A histidine in a loop between helices lay at the centre of this binding site on a transcriptional regulator from Blautia. The binder was an antibody Fv, with its VH and VL chains each numbered sequentially. All structures and binding effects described here were predicted by computation, and none was measured.

Target: MKDKRCGEKINQRRKEKGLKVEELADLCHIRPGYMRQILSGNVPSLSVLVNICRVLNITTDYIFEITDEGGKDEQIISRINKLTPKQKDLLLHLLDSFNEFDQGDI

Starting Fv: VH: QVQLVESGGGLVKPGGSLRLSCAASGFTFSSVSMNWVRQAPGKGLEWVGRIFTKPVDYTTDHAAPVKGRFAISRDDSENTLYLQMNSLKTEDTAVYYCTTLLLLGGSGYFGYRLVWGQGTMVTVSS VL: DIQMTQSPSSLSASVGDRVTITCRAGQSVYSSLNWYQQKPGKAPKLLIYAISNLQSGVPSRFSGSGSGTDFTLTISSLQREDFATYYCQQSLGRWSFGGGTKVEIK

Here is the predicted structure of the unmutated complex.
Amino acid sequence: MKDKRCGEKINQRRKEKGLKVEELADLCHIRPGYMRQILSGNVPSLSVLVNICRVLNITTDYIFEITDEGGKDEQIISRINKLTPKQKDLLLHLLDSFNEFDQGDI
Amino acid sequence: QVQLVESGGGLVKPGGSLRLSCAASGFTFSSVSMNWVRQAPGKGLEWVGRIFTKPVDYTTDHAAPVKGRFAISRDDSENTLYLQMNSLKTEDTAVYYCTTLLLLGGSGYFGYRLVWGQGTMVTVSS
Amino acid sequence: DIQMTQSPSSLSASVGDRVTITCRAGQSVYSSLNWYQQKPGKAPKLLIYAISNLQSGVPSRFSGSGSGTDFTLTISSLQREDFATYYCQQSLGRWSFGGGTKVEIK
Repeated sequence: MKDKRCGEKINQRRKEKGLKVEELADLCHIRPGYMRQILSGNVPSLSVLVNICRVLNITTDYIFEITDEGGKDEQIISRINKLTPKQKDLLLHLLDSFNEFDQGDI
Repeated sequence: QVQLVESGGGLVKPGGSLRLSCAASGFTFSSVSMNWVRQAPGKGLEWVGRIFTKPVDYTTDHAAPVKGRFAISRDDSENTLYLQMNSLKTEDTAVYYCTTLLLLGGSGYFGYRLVWGQGTMVTVSS
Repeated sequence: DIQMTQSPSSLSASVGDRVTITCRAGQSVYSSLNWYQQKPGKAPKLLIYAISNLQSGVPSRFSGSGSGTDFTLTISSLQREDFATYYCQQSLGRWSFGGGTKVEIK
């Protein structure tokens, strides 16, 4: 099974943690060659995936893009879609209040 | 509680064989590679070998002095690591430890540790 | 295999002294460098993993530093219970250990 997004997400977080491929492989109890296959798009077995997620402090949802992990804007938009029209009106009034402040005051 | 307990050590004559066991508990044994390390009396620590996990076909590595004479195996259903020692020499006399690297789990910060058993003594002499 | 050169092989010190033990790897081990304390008749006890991370339950007078090939274990104020043999260990791939440093009471 191949998923290049899975390998790219794992590799990006590995680099952010400052881990060499060989170090990540050791922490995940696999050989460096298998780790390189994973980084190139081979989906690991569940046990190896759990170890990768623990070492890199990430979730399977992040790796497979299942859950919206977007910034605060995306989270806010998702919650706005569930509001009633009256609640949206209240939110707009709140946002207007922010525009009345000097941005340094917030 | 994480625990590793070695057993099977004893006195054996040169040329003989001995099989060591390492019983593991308190963690998912099947998801970690395992190592054997030995220490001759009054000497330093020496890596003997390792065995990987099922996703990489239980491949093994051995240090040069024991390659071809020692074999590492595991039984994941019994949470047990083995060291088969054949063609034993007096220089194989040592305390033998099993050890592994475990990830520290839970919410918050992740880390790891190296866990050791108490060791089992192997004496090879005439 | 990666040769680990540890120095000194022994030292004598008094309670309260600052003790420094060094370890050199024959090639880079990245962050895969650990330190152990061993007392006679006991299994090695992990002090520090990944260069500088103190193992749970280890007193803060122990610290590790270094990078790549050159590493140092420091005991800031030696206590009576610290008289032991210390080992460095690289865990990148095929493990290897330094020759040990015996710390004796002066």

That histidine, target H29, was surrounded by VH V32, S33, F52 and L101. CDR-H3 also reached target N51, R54 and V55, while VL covered the charged patch from target K20 to D26. The starting design served as the first running best.

VH F52G sent computed binding sharply down. The phenylalanine, in CDR-H2, had rested against target H29, I30 and R31, and the mutant could not be placed reliably on the target. Glycine has no side chain, so it probably left this loop uncovered.

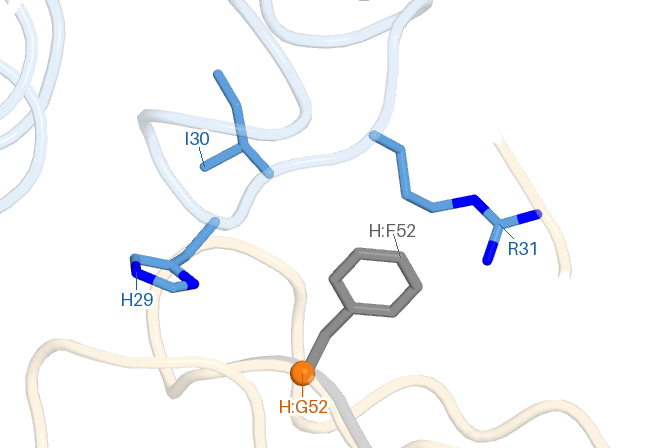
VH F52G is laid onto the earlier pose near target H29, I30 and R31, with the old side chain gray, the new residue orange and the target blue. Each close-up shows one of several predicted models, with close polar atoms joined by dashes; some don't hold up in repeat predictions, and the text doesn't count them.

With VH S33Q+F52L, computed binding went down. Q33 kept the backbone hydrogen bond to target H29 but traded serine's side-chain bond for one to the backbone of target D26. L52 packed against target I30 and R31 but no longer H29, with which VH L101 also lost contact. New contacts from VH T53 to the H29 backbone and VH T59 to R31 apparently did not make up for the looser enclosure of the histidine.

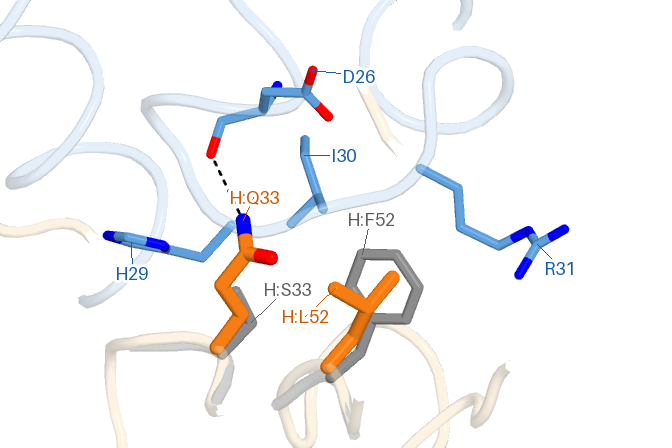
VH S33Q+F52L is shown with target D26, H29, I30 and R31, the old binder overlaid on the new pose.

Computed binding went far down for VL S32G, in CDR-L1. The serine had only grazed target E23, so its contacts did not explain why the mutant lacked a credible binding geometry. Glycine may have made the loop too flexible.

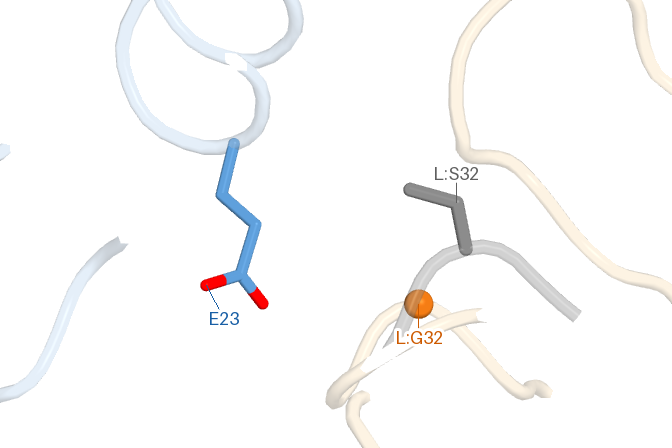
VL S32G is shown beside target E23.

VH G106S left computed binding essentially unchanged. Neither residue made lasting contact with the target from this CDR-H3 position, and the substitution was not kept.

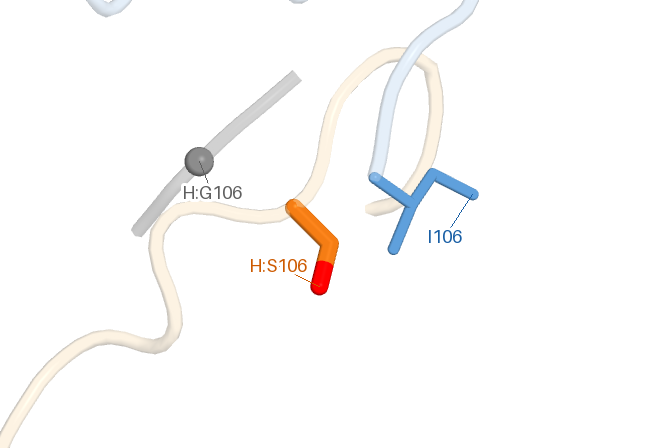
VH G106S appears with target I106, the old binder overlaid on the new pose.

The CDR-H3 mutant VH L103R+L104D+Y112N brought computed binding steeply down. L103 had packed against target N51, R54 and V55, Y112 had covered target L27, and L104 had brushed target R54. No dependable complex emerged. Stripping away nonpolar surface and placing an arginine near R54 were both plausible causes, but their effects could not be separated.

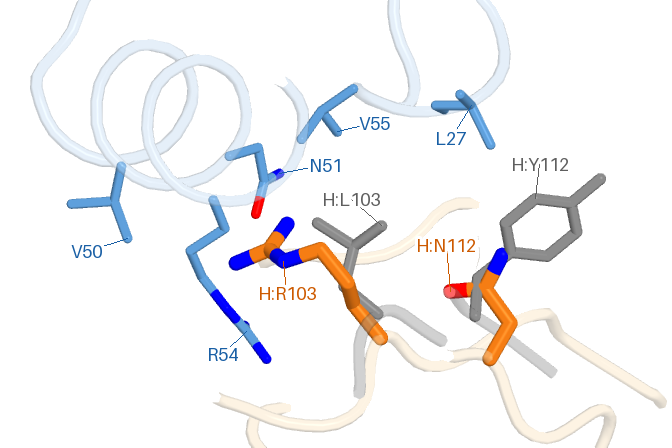
VH L103R and Y112N are laid onto the earlier pose near target L27, N51, R54 and V55.

Combining VH F52I+L103V with VL L92F also drove computed binding far down, leaving the Fv's position uncertain. The β-branched isoleucine and valine may have fitted poorly around target H29 and V55, respectively. Alternatively, phenylalanine may have crowded target E22 and E23, where L92 of CDR-L3 had rested.

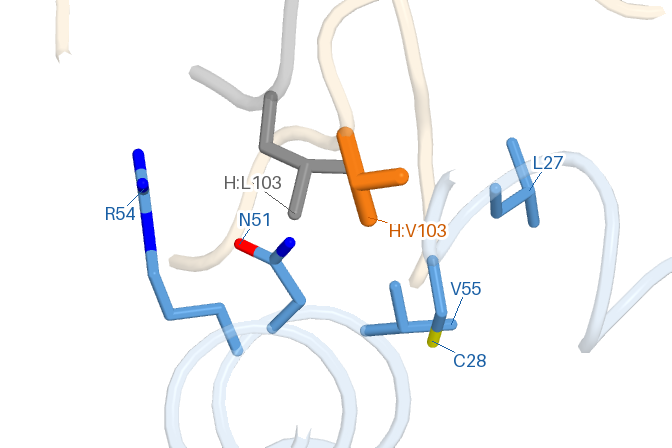
VH L103V is laid onto the earlier pose near target L27, C28, N51, R54 and V55.

For VH R50Y+F110Y with VL S91L, computed binding went down heavily. VH R50 and VL S91 had only skimmed target D26, as VH F110 had target R54. These light contacts offered little explanation, and the mutant gave no reliable arrangement to inspect.

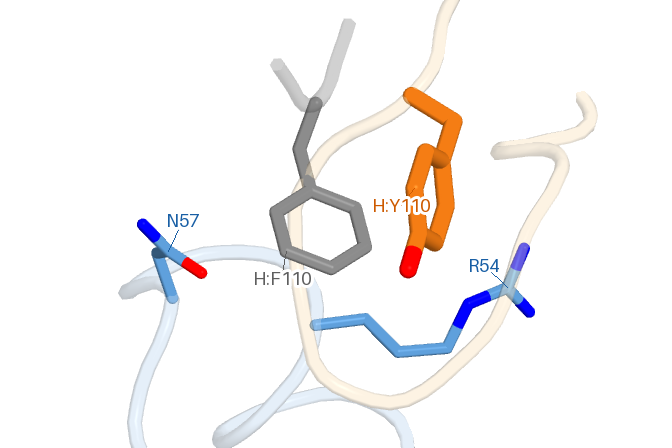
VH F110Y is laid onto the earlier pose near target R54 and N57.

VH F52T alone took computed binding far down. As with glycine, no convincing complex was predicted. A small, polar, branched side chain probably could not span target H29, I30 and R31 as the broad aromatic ring had.

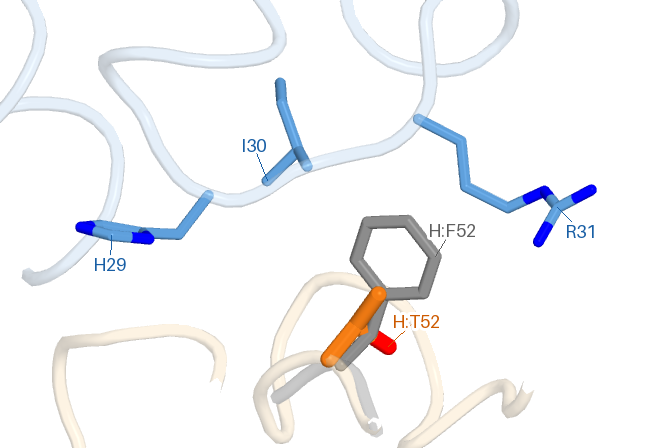
VH F52T is laid onto the earlier pose beside target H29, I30 and R31.

Computed binding held about level with VH S31T+L101M+G105S. Methionine, also nonpolar, reproduced leucine's packing against target L27 and H29 and its backbone hydrogen bond to H29. T31 lost the backbone bond to target N51, while S105 gained a hydrogen bond to the backbone of target F101. These changes may have been minor or may have cancelled, and none was carried forward.

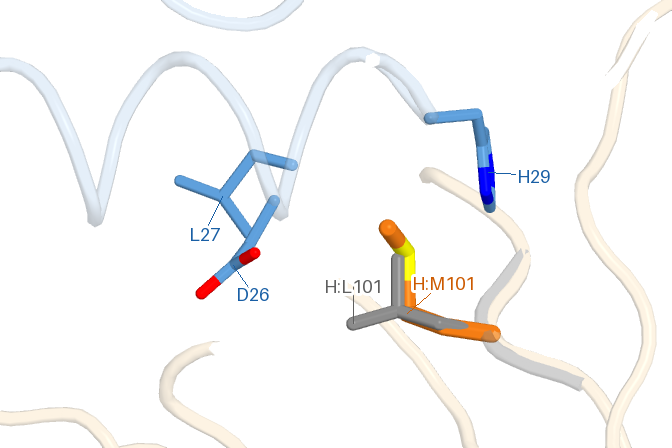
VH L101M appears with target D26, L27 and H29, the old binder overlaid on the new pose.

VH L101P+L103H moved computed binding down. P101 still engaged target H29 but lost L27. H103 still lay against target R54 and V55 but gave up the packing on N51 and the backbone bond to R54. Further along CDR-H3, VH S107, G108 and Y109 picked up target K17, V55 and L19, respectively, suggesting a shifted loop whose new contacts did not repay the loss of the leucines.

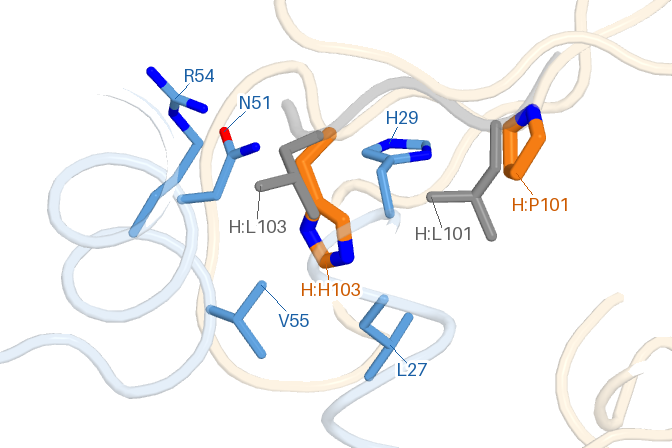
VH L101P+L103H is shown among target L27, H29, N51, R54 and V55.

Under VH G105Y, computed binding went down. Tyrosine packed against target R54, which glycine had scarcely reached, so the contacts alone did not account for the decline. Since serine had been tolerated here in combination, the ring's bulk was a likelier problem than the loss of glycine.

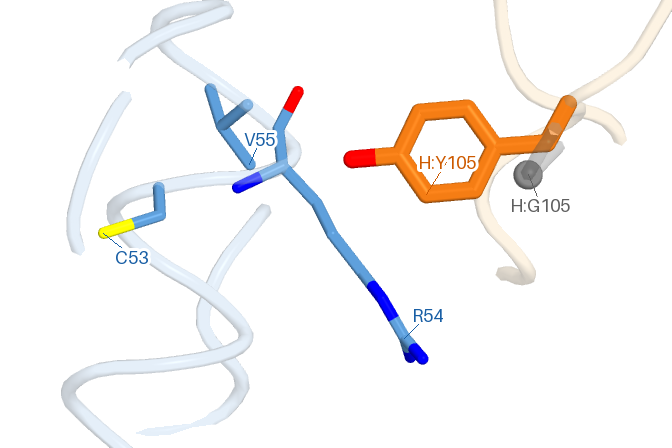
VH G105Y is shown with target C53, R54 and V55.

VH S31D+L104P together with VL R94L sent computed binding up. D31, in CDR-H1, kept the backbone bond to target N51, and P104 touched target R54 as lightly as leucine had. VL position 94 had no persistent target contact before or after, and VH L101 actually lost its packing against target L27 and H29. The contacts thus left the gain unexplained. Proline might have stiffened CDR-H3 in a useful shape, but no substitution was isolated. All three entered the new running best.

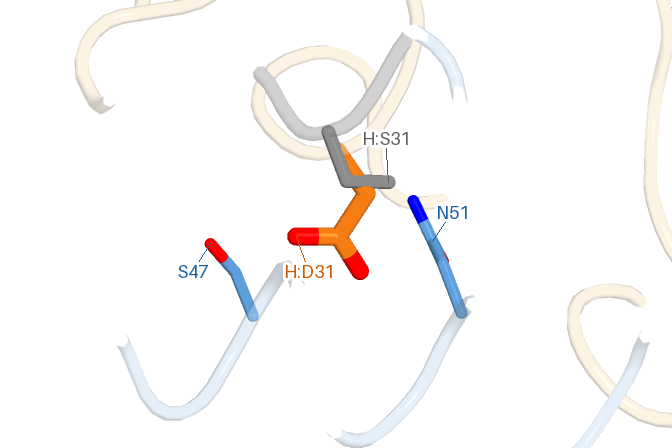
VH S31D is shown beside target S47 and N51.

On that background, VH T59Q with VL Y30N brought computed binding down. Q59, in CDR-H2, retained a hydrogen bond to target R31 and added packing against it. The smaller N30, in CDR-L1, still met target K20 but no longer E23, and VH L103 slipped off target V55. These losses seemed to outweigh the added contact, and both substitutions were dropped.

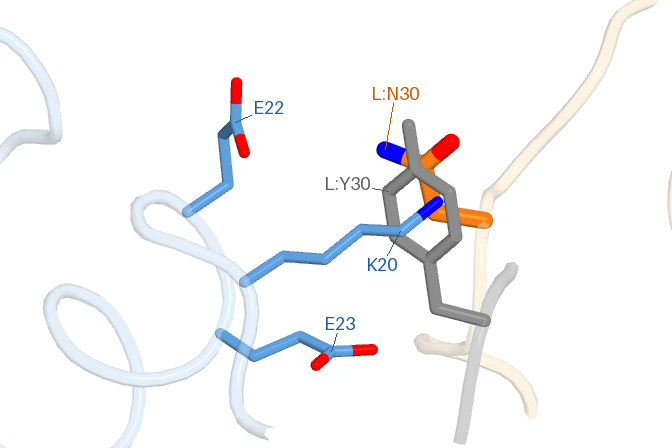
VL Y30N is shown with target K20, E22 and E23.

With VH F52Y, computed binding went up. Tyrosine preserved the ring's packing across target H29, I30 and R31. VH V56 gained packing against R31, VH P104 settled against target R54 and V55, and the positive charge of VH R50 no longer lay close to R31. In exchange, VH P55 lost target S45 and VH L103 lost target V55. No hydrogen bond to the target appeared for the new hydroxyl, so the benefit may have come from reseating the interface and easing repulsion. This mutant became the running best.

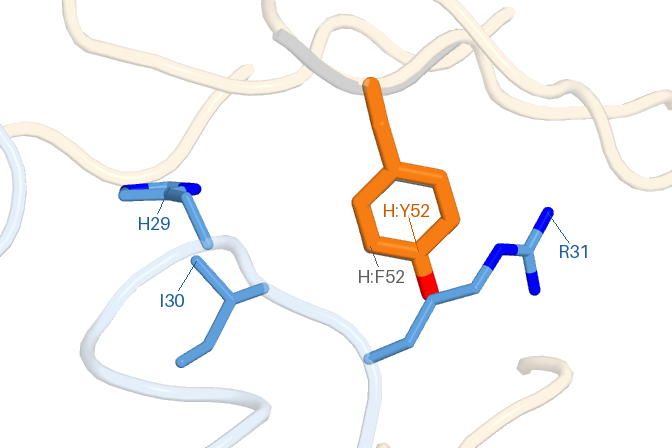
VH F52Y is shown against target H29, I30 and R31.

VH D31S+P55A took computed binding up again. D31 had by then only a glancing contact with target H29 and N51, and the return to serine restored the backbone bond to N51. In CDR-H2, proline's packing against target V48 gave way to alanine's faint contacts with target Y34, S45, S47 and V48. VL S32 also lost a backbone bond to target E23. Either the recovered bond or a less constrained CDR-H2 could have helped, and both substitutions were kept.

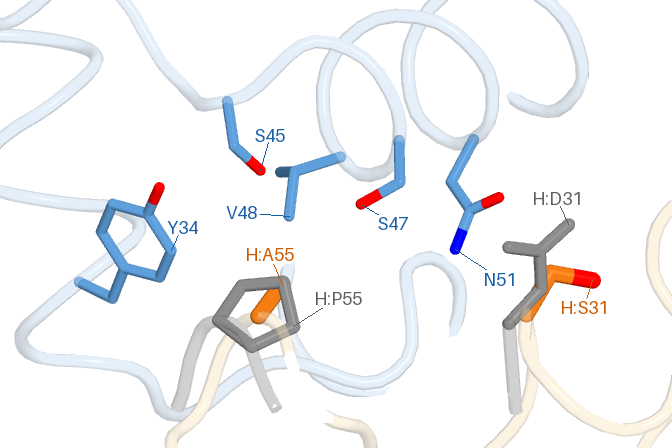
VH D31S+P55A is shown with target Y34, S45, S47, V48 and N51.

This mutant was the best overall, with computed binding far above that of the start. With VH position 31 back to serine, its net substitutions were VH F52Y+P55A+L104P and VL R94L.

Final Fv: VH: QVQLVESGGGLVKPGGSLRLSCAASGFTFSSVSMNWVRQAPGKGLEWVGRIYTKAVDYTTDHAAPVKGRFAISRDDSENTLYLQMNSLKTEDTAVYYCTTLLLPGGSGYFGYRLVWGQGTMVTVSS VL: DIQMTQSPSSLSASVGDRVTITCRAGQSVYSSLNWYQQKPGKAPKLLIYAISNLQSGVPSRFSGSGSGTDFTLTISSLQREDFATYYCQQSLGLWSFGGGTKVEIK

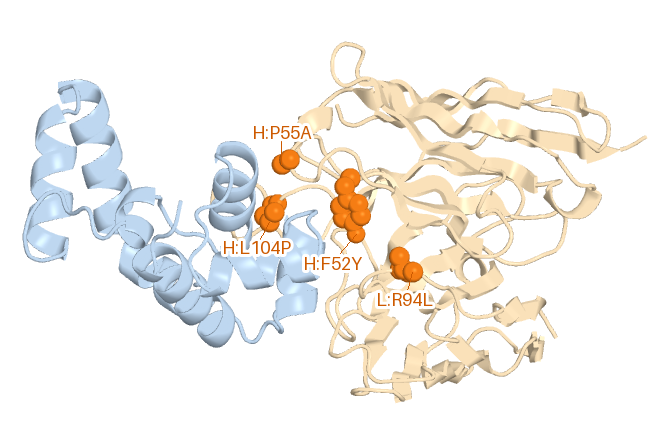
The whole final complex has the target in pale blue, the binder in pale orange and the side chains that differ from the start as orange spheres.

The predictions favored a binder that enclosed target H29 and laid an aromatic ring across H29, I30 and R31. Tyrosine at VH 52 did this best, alongside valine at VH 32 and a small hydrogen-bonding serine at VH 33. In the final model, target R31 also received hydrogen bonds from VH T59 and T60 and a salt bridge from VH D61.

Around this core, the favored design used largely nonpolar side chains: VH L101 and Y112 against target L27, and VH L103 and P104 over target N51, R54 and V55. Methionine appeared acceptable at VH 101, and serine at VH 31 with alanine at VH 55 was favored as a pair. The target's charged patch was met by packing from VL Y30 and L92 and hydrogen bonds from VL S31, S32 and G93.

The predictions argued against small residues at VH 52, glycine at VL 32 and tyrosine at VH 105. Less directly, from combined substitutions, they also disfavored aliphatic residues at VH 52, polar or shortened replacements for the CDR-H3 packing residues, and loss of the ring at VL 30. Extra contacts at the rim were no dependable substitute for a well-fitted core.